The target is a DUF2383 domain-containing protein with this sequence: MNNKKTKIKQLIKKLKMAEEIYKRASIKVHDRPMTEYFAALANKKNGFIDTLVANSQLGQENVSIGVKDRFRVEMEKIGIEVNSILIRLNEFELMDFCIKREEELVSMYQNVLNEYDDQDFVEKMILDQLVYSKDILIRLNEKKDTYEYKY

The starting binder is a nanobody, numbered sequentially along its chain: QVQLVESGGGLVQAGGSLRLSCAASRRLFLGYDLAWFRQAPGKEREFVAKIESGDGSTTYGDSVKGRFTISRDNAEYLVYLQMDSLKPEDTAVYYCAAGNDFGGLNPPSEFDYWGQGTQVTVSS

The predicted pose of the binder on its target:
């Protein structure tokens, strides 16, 4: 039980990092379709966090005032950390950074799944989000290839 | 349960064909890339073919390109390896594996789940 809770917390931190990365990527790129794509990804990751919080044991803990304050502060620190990294990257480096972070997220989803039986409701949510992450990787790699040929 | 089960191995004459099957758990089929590896006696495991989850993109080892075809049945969670124009050097234990290799070389270390293997023997 405690290992499930720990892994879900780590996954949520990775998802928040991904959300913040895509938010800042949407501001940093100059191509309108890419701006919209990154903004949509950020919104999707935020929705994934909400889903996990609402439907896991963390949702029960999250209703207390003290837990909400710690969670909010932790999420704000992630945003500051991400911004300090992304400010140094050009658009090509940004694409590679996004791909690498999504690869890490895929691995994290797979690691979390090890804690769940196939019939668990939370397992279904995690697997669905994993499948979405793998689709993101396919699309990001396609877009990165286009960038390389423009230069 | 998390499982990969190979079947379809056997003895075949050089120039013949054989089709291997891998039954995969839903979790492995949907959440991981699925690959075939083979191991001949005294040799290291060799990458044969991979099919990616999602778009179904395929990758082949140089020694089997043009002769082997990987495919899948999404309804039954099955992955196939169609082996044509078989040679004695294709003799090996063939393994189904699940994992992800973002580097593109598909080393065995990037695959966390393995079947028990099925023997393929190609006689001259």
């Amino acid at each position: 039980m405690n290992n499930k809770k720990t892994k879900i917390k780590q996954l949520i931190k990775k998802l928040k990092m991904a959300e913040e990365i895509y938010k800042r990527a949407s501001i940093k790129v100059h191509d309108r379709p890419m701006t919209e794509y990154f903004a949509a990804l950020a919104n999707k990751k935020n929705g994934f966090i909400d889903t996990l919080v609402a439907n896991s044991q963390l949702g029960q803990e999250n209703v207390s005032i003290g837990v909400k304050d710690r969670f909010r502060v932790e999420m704000e620190k992630i945003g500051i950390e991400v911004n300090s990294i992304l400010i140094r990257l050009n658009e090509f480096e940004l694409m590679d950074f996004c791909i690498k972070r999504e690869e890490e997220l895929v691995s994290m989803y797979q690691n979390v799944l090890n804690e769940y039986d196939d019939q668990d409701f939370v397992e279904k949510m995690i697997l669905d989000q994993l499948v979405y992450s793998k689709d993101i990787l396919i699309r990001l790699n396609e877009k990165k290839d286009t960038y390389e040929y423009k230069y | 349960q998390v499982q990969l089960v190979e079947s379809g191995g056997g003895l075949v004459q050089a120039g013949g064909s054989l089709r291997l099957s891998c039954a995969a758990s839903r979790r492995l089929f949907l959440g991981y890339d699925l690959a075939w590896f083979r191991q001949a006696p005294g040799k290291e495991r060799e990458f044969v073919a991979k099919i990616e989850s999602g778009d179904g993109s395929t990758t082949y080892g140089d020694s089997v390109k043009g002769r082997f075809t990987i495919s899948r049945d999404n309804a039954e969670y099955l992955v196939y390896l169609q082996m044509d124009s078989l040679k004695p050097e294709d003799t090996a234990v063939y393994y189904c594996a699940a994992g992800n290799d973002f580097g593109g070389l598909n080393p065995p270390s990037e695959f966390d789940y393995w079947g028990q293997g099925t023997q393929v023997t190609v006689s001259s």

Every structure and binding outcome here comes from prediction, and nothing has been measured.

Round 1 combines R26Y and R27K in CDR1 with F102L in CDR3, and the model finds the variant far less likely to bind than the starting design. Originally, both arginines form salt bridges with target Glu123. Arg27 also pairs with target Asp118 and hydrogen-bonds to the target backbone at Leu113 and Tyr116, while Phe102 rests against target Glu103, Val106 and Leu137. The variant cannot be placed reliably on the target. Losing the arginines' branched hydrogen-bonding groups is a plausible cost, but the mutations cannot be judged separately.

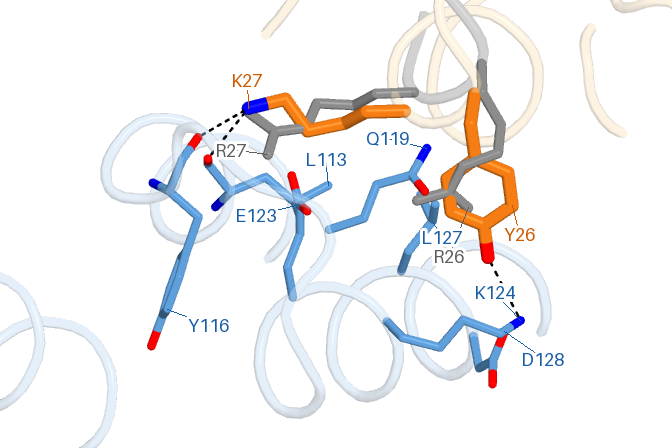
R26Y and R27K are shown near target Leu113, Tyr116 and Glu123, with old side chains in gray, new ones in orange and target residues in blue. These views use one predicted model apiece and draw its polar contacts as dashes; the description keeps to bonds found in a majority of the models.

Round 2 tries L30M, N100R and Y113K, which make predicted binding much less likely. Binder Asn100 hydrogen-bonds to target Gln110 and Lys134, whereas arginine only grazes target Ser107, Gln110 and Asn111. Replacing binder Tyr113 removes a hydrogen bond to target Asn114. Met30 does settle against target Val131, but the lost polar contacts probably outweigh that gain.

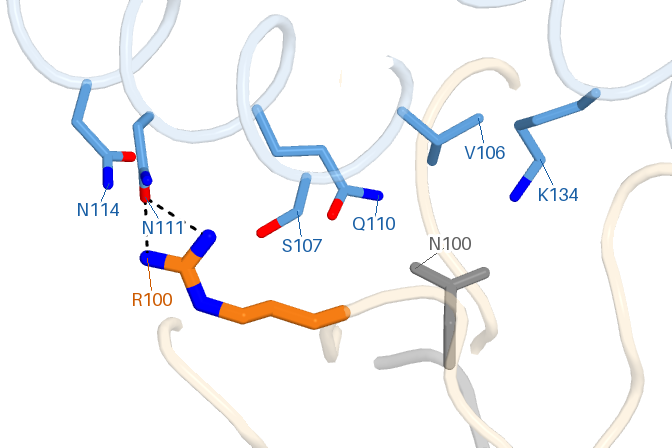
N100R is shown with target Ser107, Gln110, Asn111 and Lys134.

Round 3 makes Y32I in CDR1, and the design is less likely to bind, by the model. Isoleucine lies against target Gln110 as tyrosine does, but the backbone of binder Gly31 loses its hydrogen bond to that glutamine. A new bond from binder Asp112 to Gln110 apparently does not compensate. The tyrosine may help hold the neighboring backbone in position.

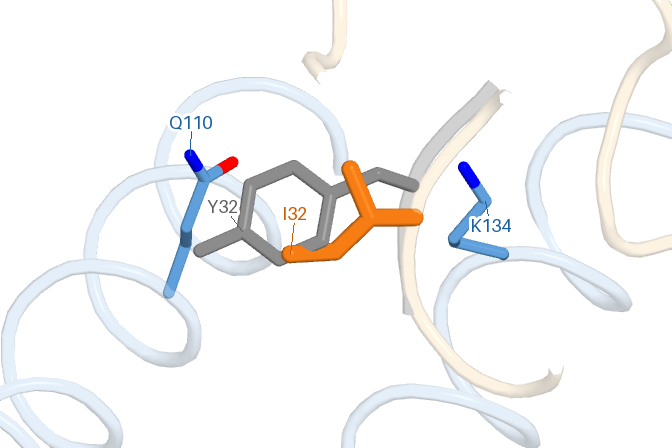
Y32I is shown beside target Gln110 and Lys134.

Round 4 introduces G31D, and the modelled likelihood of binding falls sharply. In the incumbent, Gly31 bonds to target Gln110 through its backbone; with aspartate, no dependable arrangement of the complex emerges. The site may lack room for a charged side chain, or the loop may need a conformation that favors glycine.

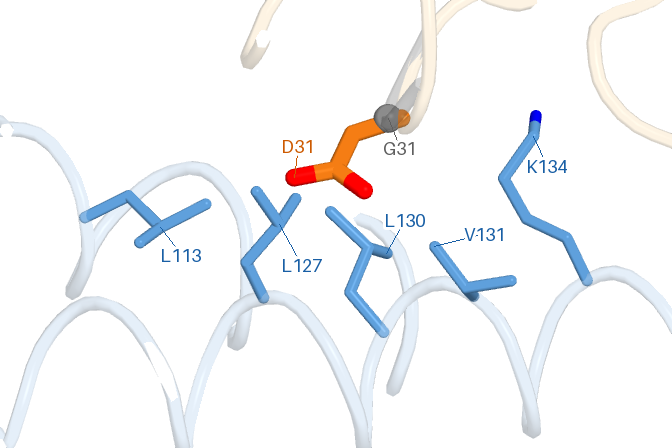
G31D is overlaid on the earlier design's pose, near target Leu127, Leu130, Val131 and Lys134.

Round 5 brings together R26K, Y32F and D55A, giving a variant that the model rates less likely to bind. Lys26 fails to keep arginine's salt bridge to target Glu123, while Phe32 still meets target Gln110 and Ala55, in CDR2, still meets target Ile138. The missing salt bridge is the most visible explanation, though it is not tested alone. The starting design remains the incumbent.

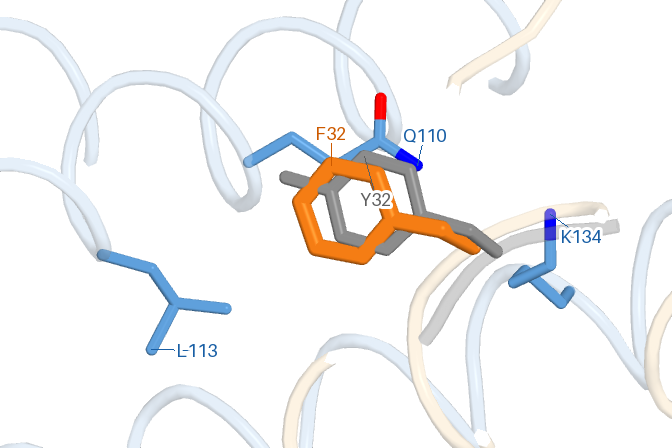
Y32F is shown with target Gln110, Leu113 and Lys134.

Round 6 tests D112Q in CDR3, and the design becomes more likely to bind in the prediction. Neither aspartate nor glutamine holds a consistent contact with the target, so the contacts do not explain the gain. Removing the charge might affect the loop or its longer-range electrostatics. D112Q is carried forward in the new incumbent.

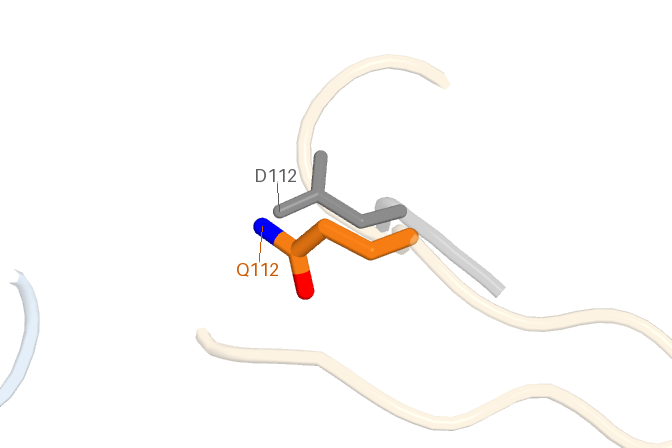
D112Q is shown with no target residue close enough to be drawn.

Round 7 adds S53T in CDR2 and N106G and P108A in CDR3; by the model, binding is less likely than for the incumbent. Binder residue 53 only brushes target Lys134 in either form, and the other two positions make no lasting target contact before or after. The contacts leave the result unexplained, although adding a glycine and removing a proline could loosen CDR3.

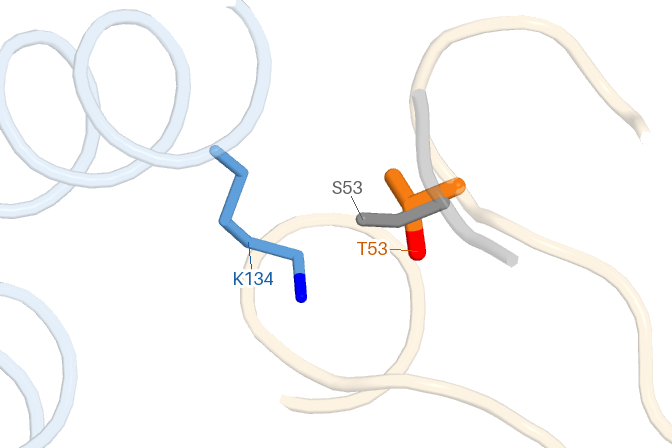
S53T is shown next to target Lys134.

Round 8 makes F102M, which leaves the design far less likely to bind according to the model. The binder's phenylalanine spans target Glu103, Val106 and Leu137, but methionine retains only Glu103. A broad, rigid ring seems to cover the two hydrophobic residues in a way that a flexible chain does not.

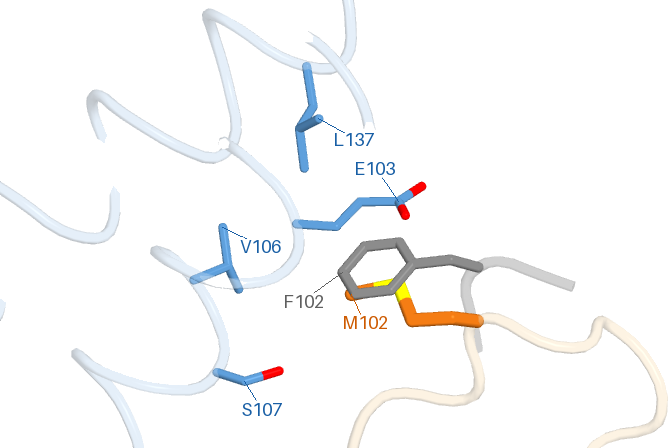
F102M is shown among target Glu103, Val106, Ser107 and Leu137.

Round 9 combines L30Q, G31D and N100L, and binding is predicted to be much less likely. In the incumbent, Leu30 leans on target Leu127, and both Gly31 and Asn100 hydrogen-bond to target Gln110. The variant has no trustworthy pose to compare. G31D has a similar effect alone in round 4, so this result says little about the other two mutations.

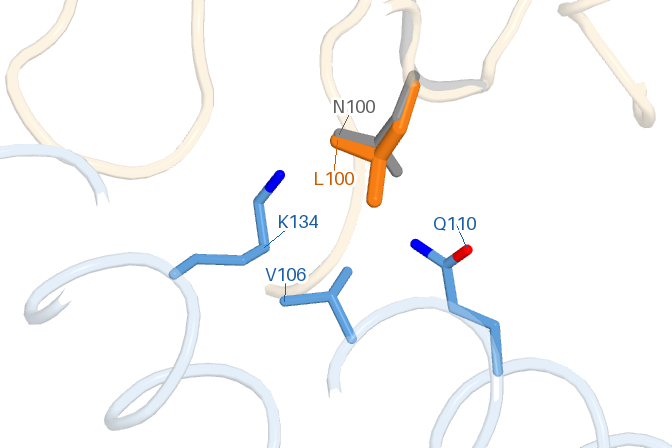
N100L is superimposed on the earlier design's pose, with target Val106, Gln110 and Lys134.

Round 10 tests N100K alone, and the model judges the variant far less likely to bind. The lysine loses asparagine's hydrogen bond to target Gln110 and finds no stable partner. Elsewhere, binder Ser53 gains a hydrogen bond to target Lys134, and binder Asp55 no longer sits close to the like-charged target Glu142, yet neither change rescues the design. A short, neutral amide probably fits here better than a long cation, particularly with target Lys134 nearby.

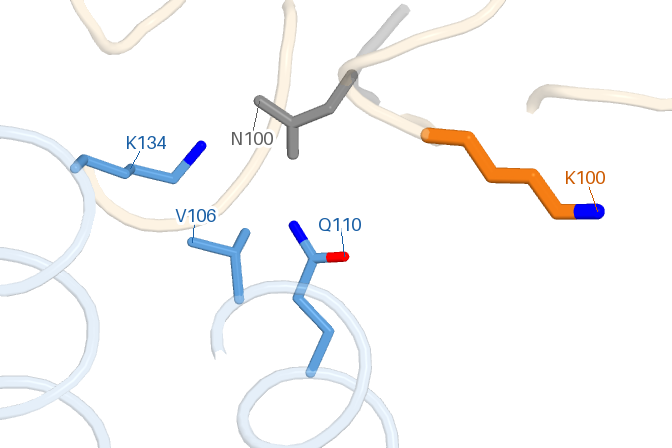
N100K is shown near target Val106, Gln110 and Lys134.

In round 11, F102A lowers the predicted likelihood of binding. Alanine gives up the ring's packing against target Glu103, Val106 and Leu137, again suggesting that this patch needs covering. The setback is smaller than with methionine even though more contact is lost, a difference that the contacts do not account for.

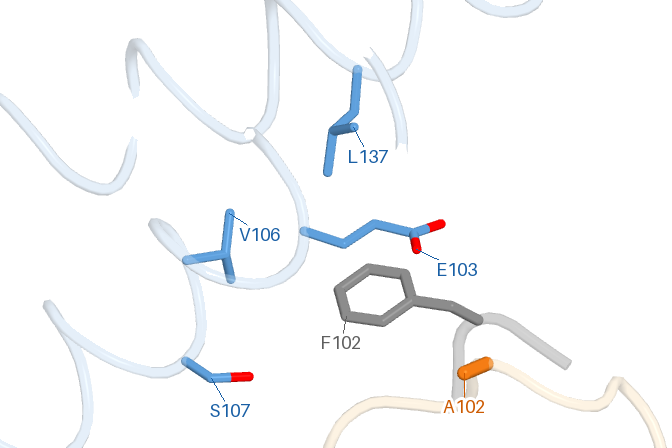
F102A is shown with target Glu103, Val106, Ser107 and Leu137.

Round 12 applies Y32V, F102M and Y113T, and the resulting design is much less likely to bind, by the model. These mutations remove the aromatic side chains that meet target Gln110, the target's Val106 and Leu137 patch, and target Asn114, respectively. The binder's placement becomes uncertain. F102M is very costly by itself, so the share due to either tyrosine is unknown.

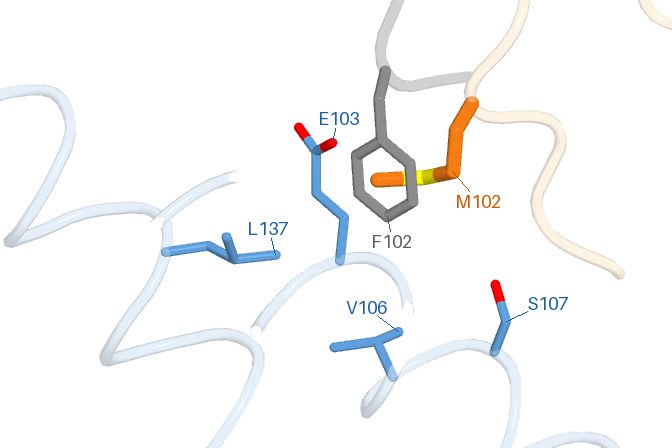
F102M is shown beside target Glu103, Val106 and Leu137.

Round 13 tries L30F, N100Y and Y113R, and the computed chance of binding drops steeply. The incumbent's residues at these positions pack against target Leu127 and hydrogen-bond to target Gln110 and Asn114, while the variant yields no credible pose. Trouble from a bulky residue at binder position 100 would fit the earlier replacements there, but cannot be isolated. The incumbent still carries only D112Q.

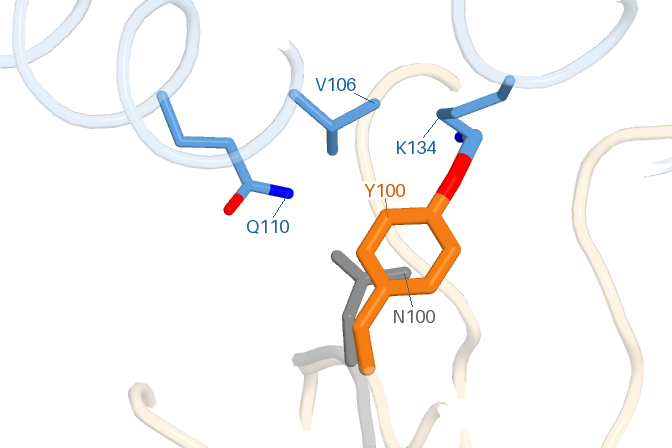
N100Y is shown with target Val106, Gln110 and Lys134.

Round 14 combines L30R, E52K and F111Y, and the model finds the variant more likely to bind. Where Leu30 lies against target Leu127, Arg30 packs against both Leu127 and Val131 and forms a salt bridge with target Asp128. Arginine suits such a site because its hydrocarbon stem can cover nonpolar residues while its charged tip reaches an acid. Binder Arg26 also gains a hydrogen bond to the backbone of target Asp118. Binder positions 52 and 111 have no persistent target contact in either form, making L30R the likeliest contributor, though an unproven one. All three mutations join the incumbent.

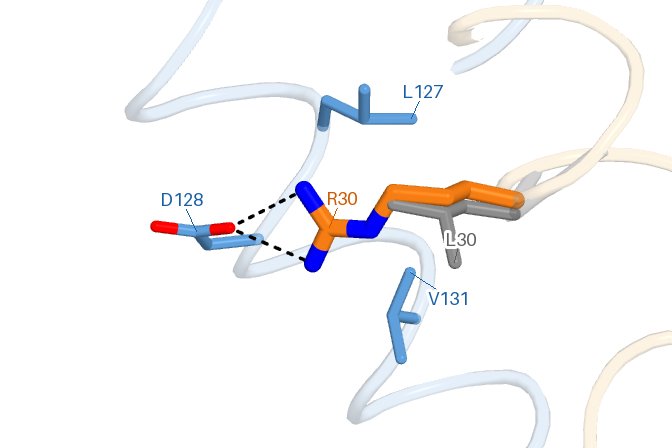
L30R is shown with target Leu127, Asp128 and Val131.

Round 15 introduces D55I, G103E and P107S, and the predicted likelihood of binding rises. Ile55 has only slight contact with target Ile138, less than aspartate has, but it removes a negative charge beside target Glu142. The binder's new Glu103 forms a salt bridge with target Lys100, although it also lies near the target's own Glu103. Binder residue 107 does not engage the target steadily before or after. Binder Asn100 keeps its bond to target Gln110 but loses one to target Lys134, a contact seen only intermittently in earlier rounds. Better overall charge matching may explain the gain, without any one mutation earning the credit. All three are kept.

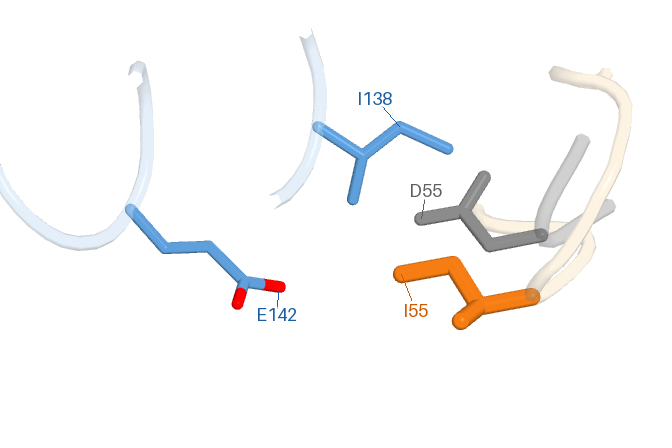
D55I is shown near target Ile138 and Glu142.

The best design overall carries L30R, E52K, D55I, G103E, P107S, F111Y and D112Q. By the model, it is far more likely to bind than the starting nanobody, and its interface is predicted with confidence. Its sequence is: QVQLVESGGGLVQAGGSLRLSCAASRRLFRGYDLAWFRQAPGKEREFVAKIKSGIGSTTYGDSVKGRFTISRDNAEYLVYLQMDSLKPEDTAVYYCAAGNDFEGLNSPSEYQYWGQGTQVTVSS

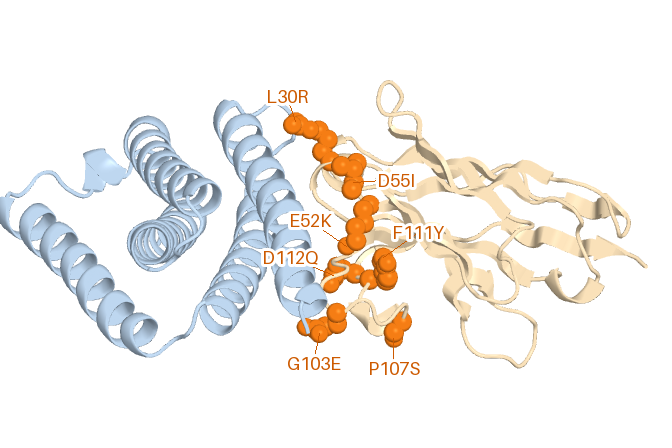
The whole final complex is shown with the target in pale blue, the binder in pale orange and side chains that differ from the start as orange spheres.

Against this target, the predictions favor an arginine-rich CDR1 facing the acidic residues. Binder Arg26 and Arg27 engage target Glu123, Asp118 and nearby backbone, while Arg30 lies across target Leu127 and Val131 to reach Asp128. Around target Gln110, they favor glycine at binder position 31, tyrosine at 32 and the small, neutral amide of asparagine at 100. Phenylalanine is the best residue tried at binder position 102 for covering target Val106 and Leu137. Binder Asp33 pairs with target Lys134, though no mutation tests its importance. An uncharged binder residue 55 near target Glu142 and an acidic binder residue 103 near target Lys100 are supported only as part of a combination, whereas Gln112 helps alone without a steady contact.

The predictions argue against aspartate at binder position 31, isoleucine at 32, lysine at 100, and methionine or alanine at 102. On the weaker evidence of combined mutations, they also discourage other large side chains at 100 and lysine as a stand-in for Arg26 or Arg27.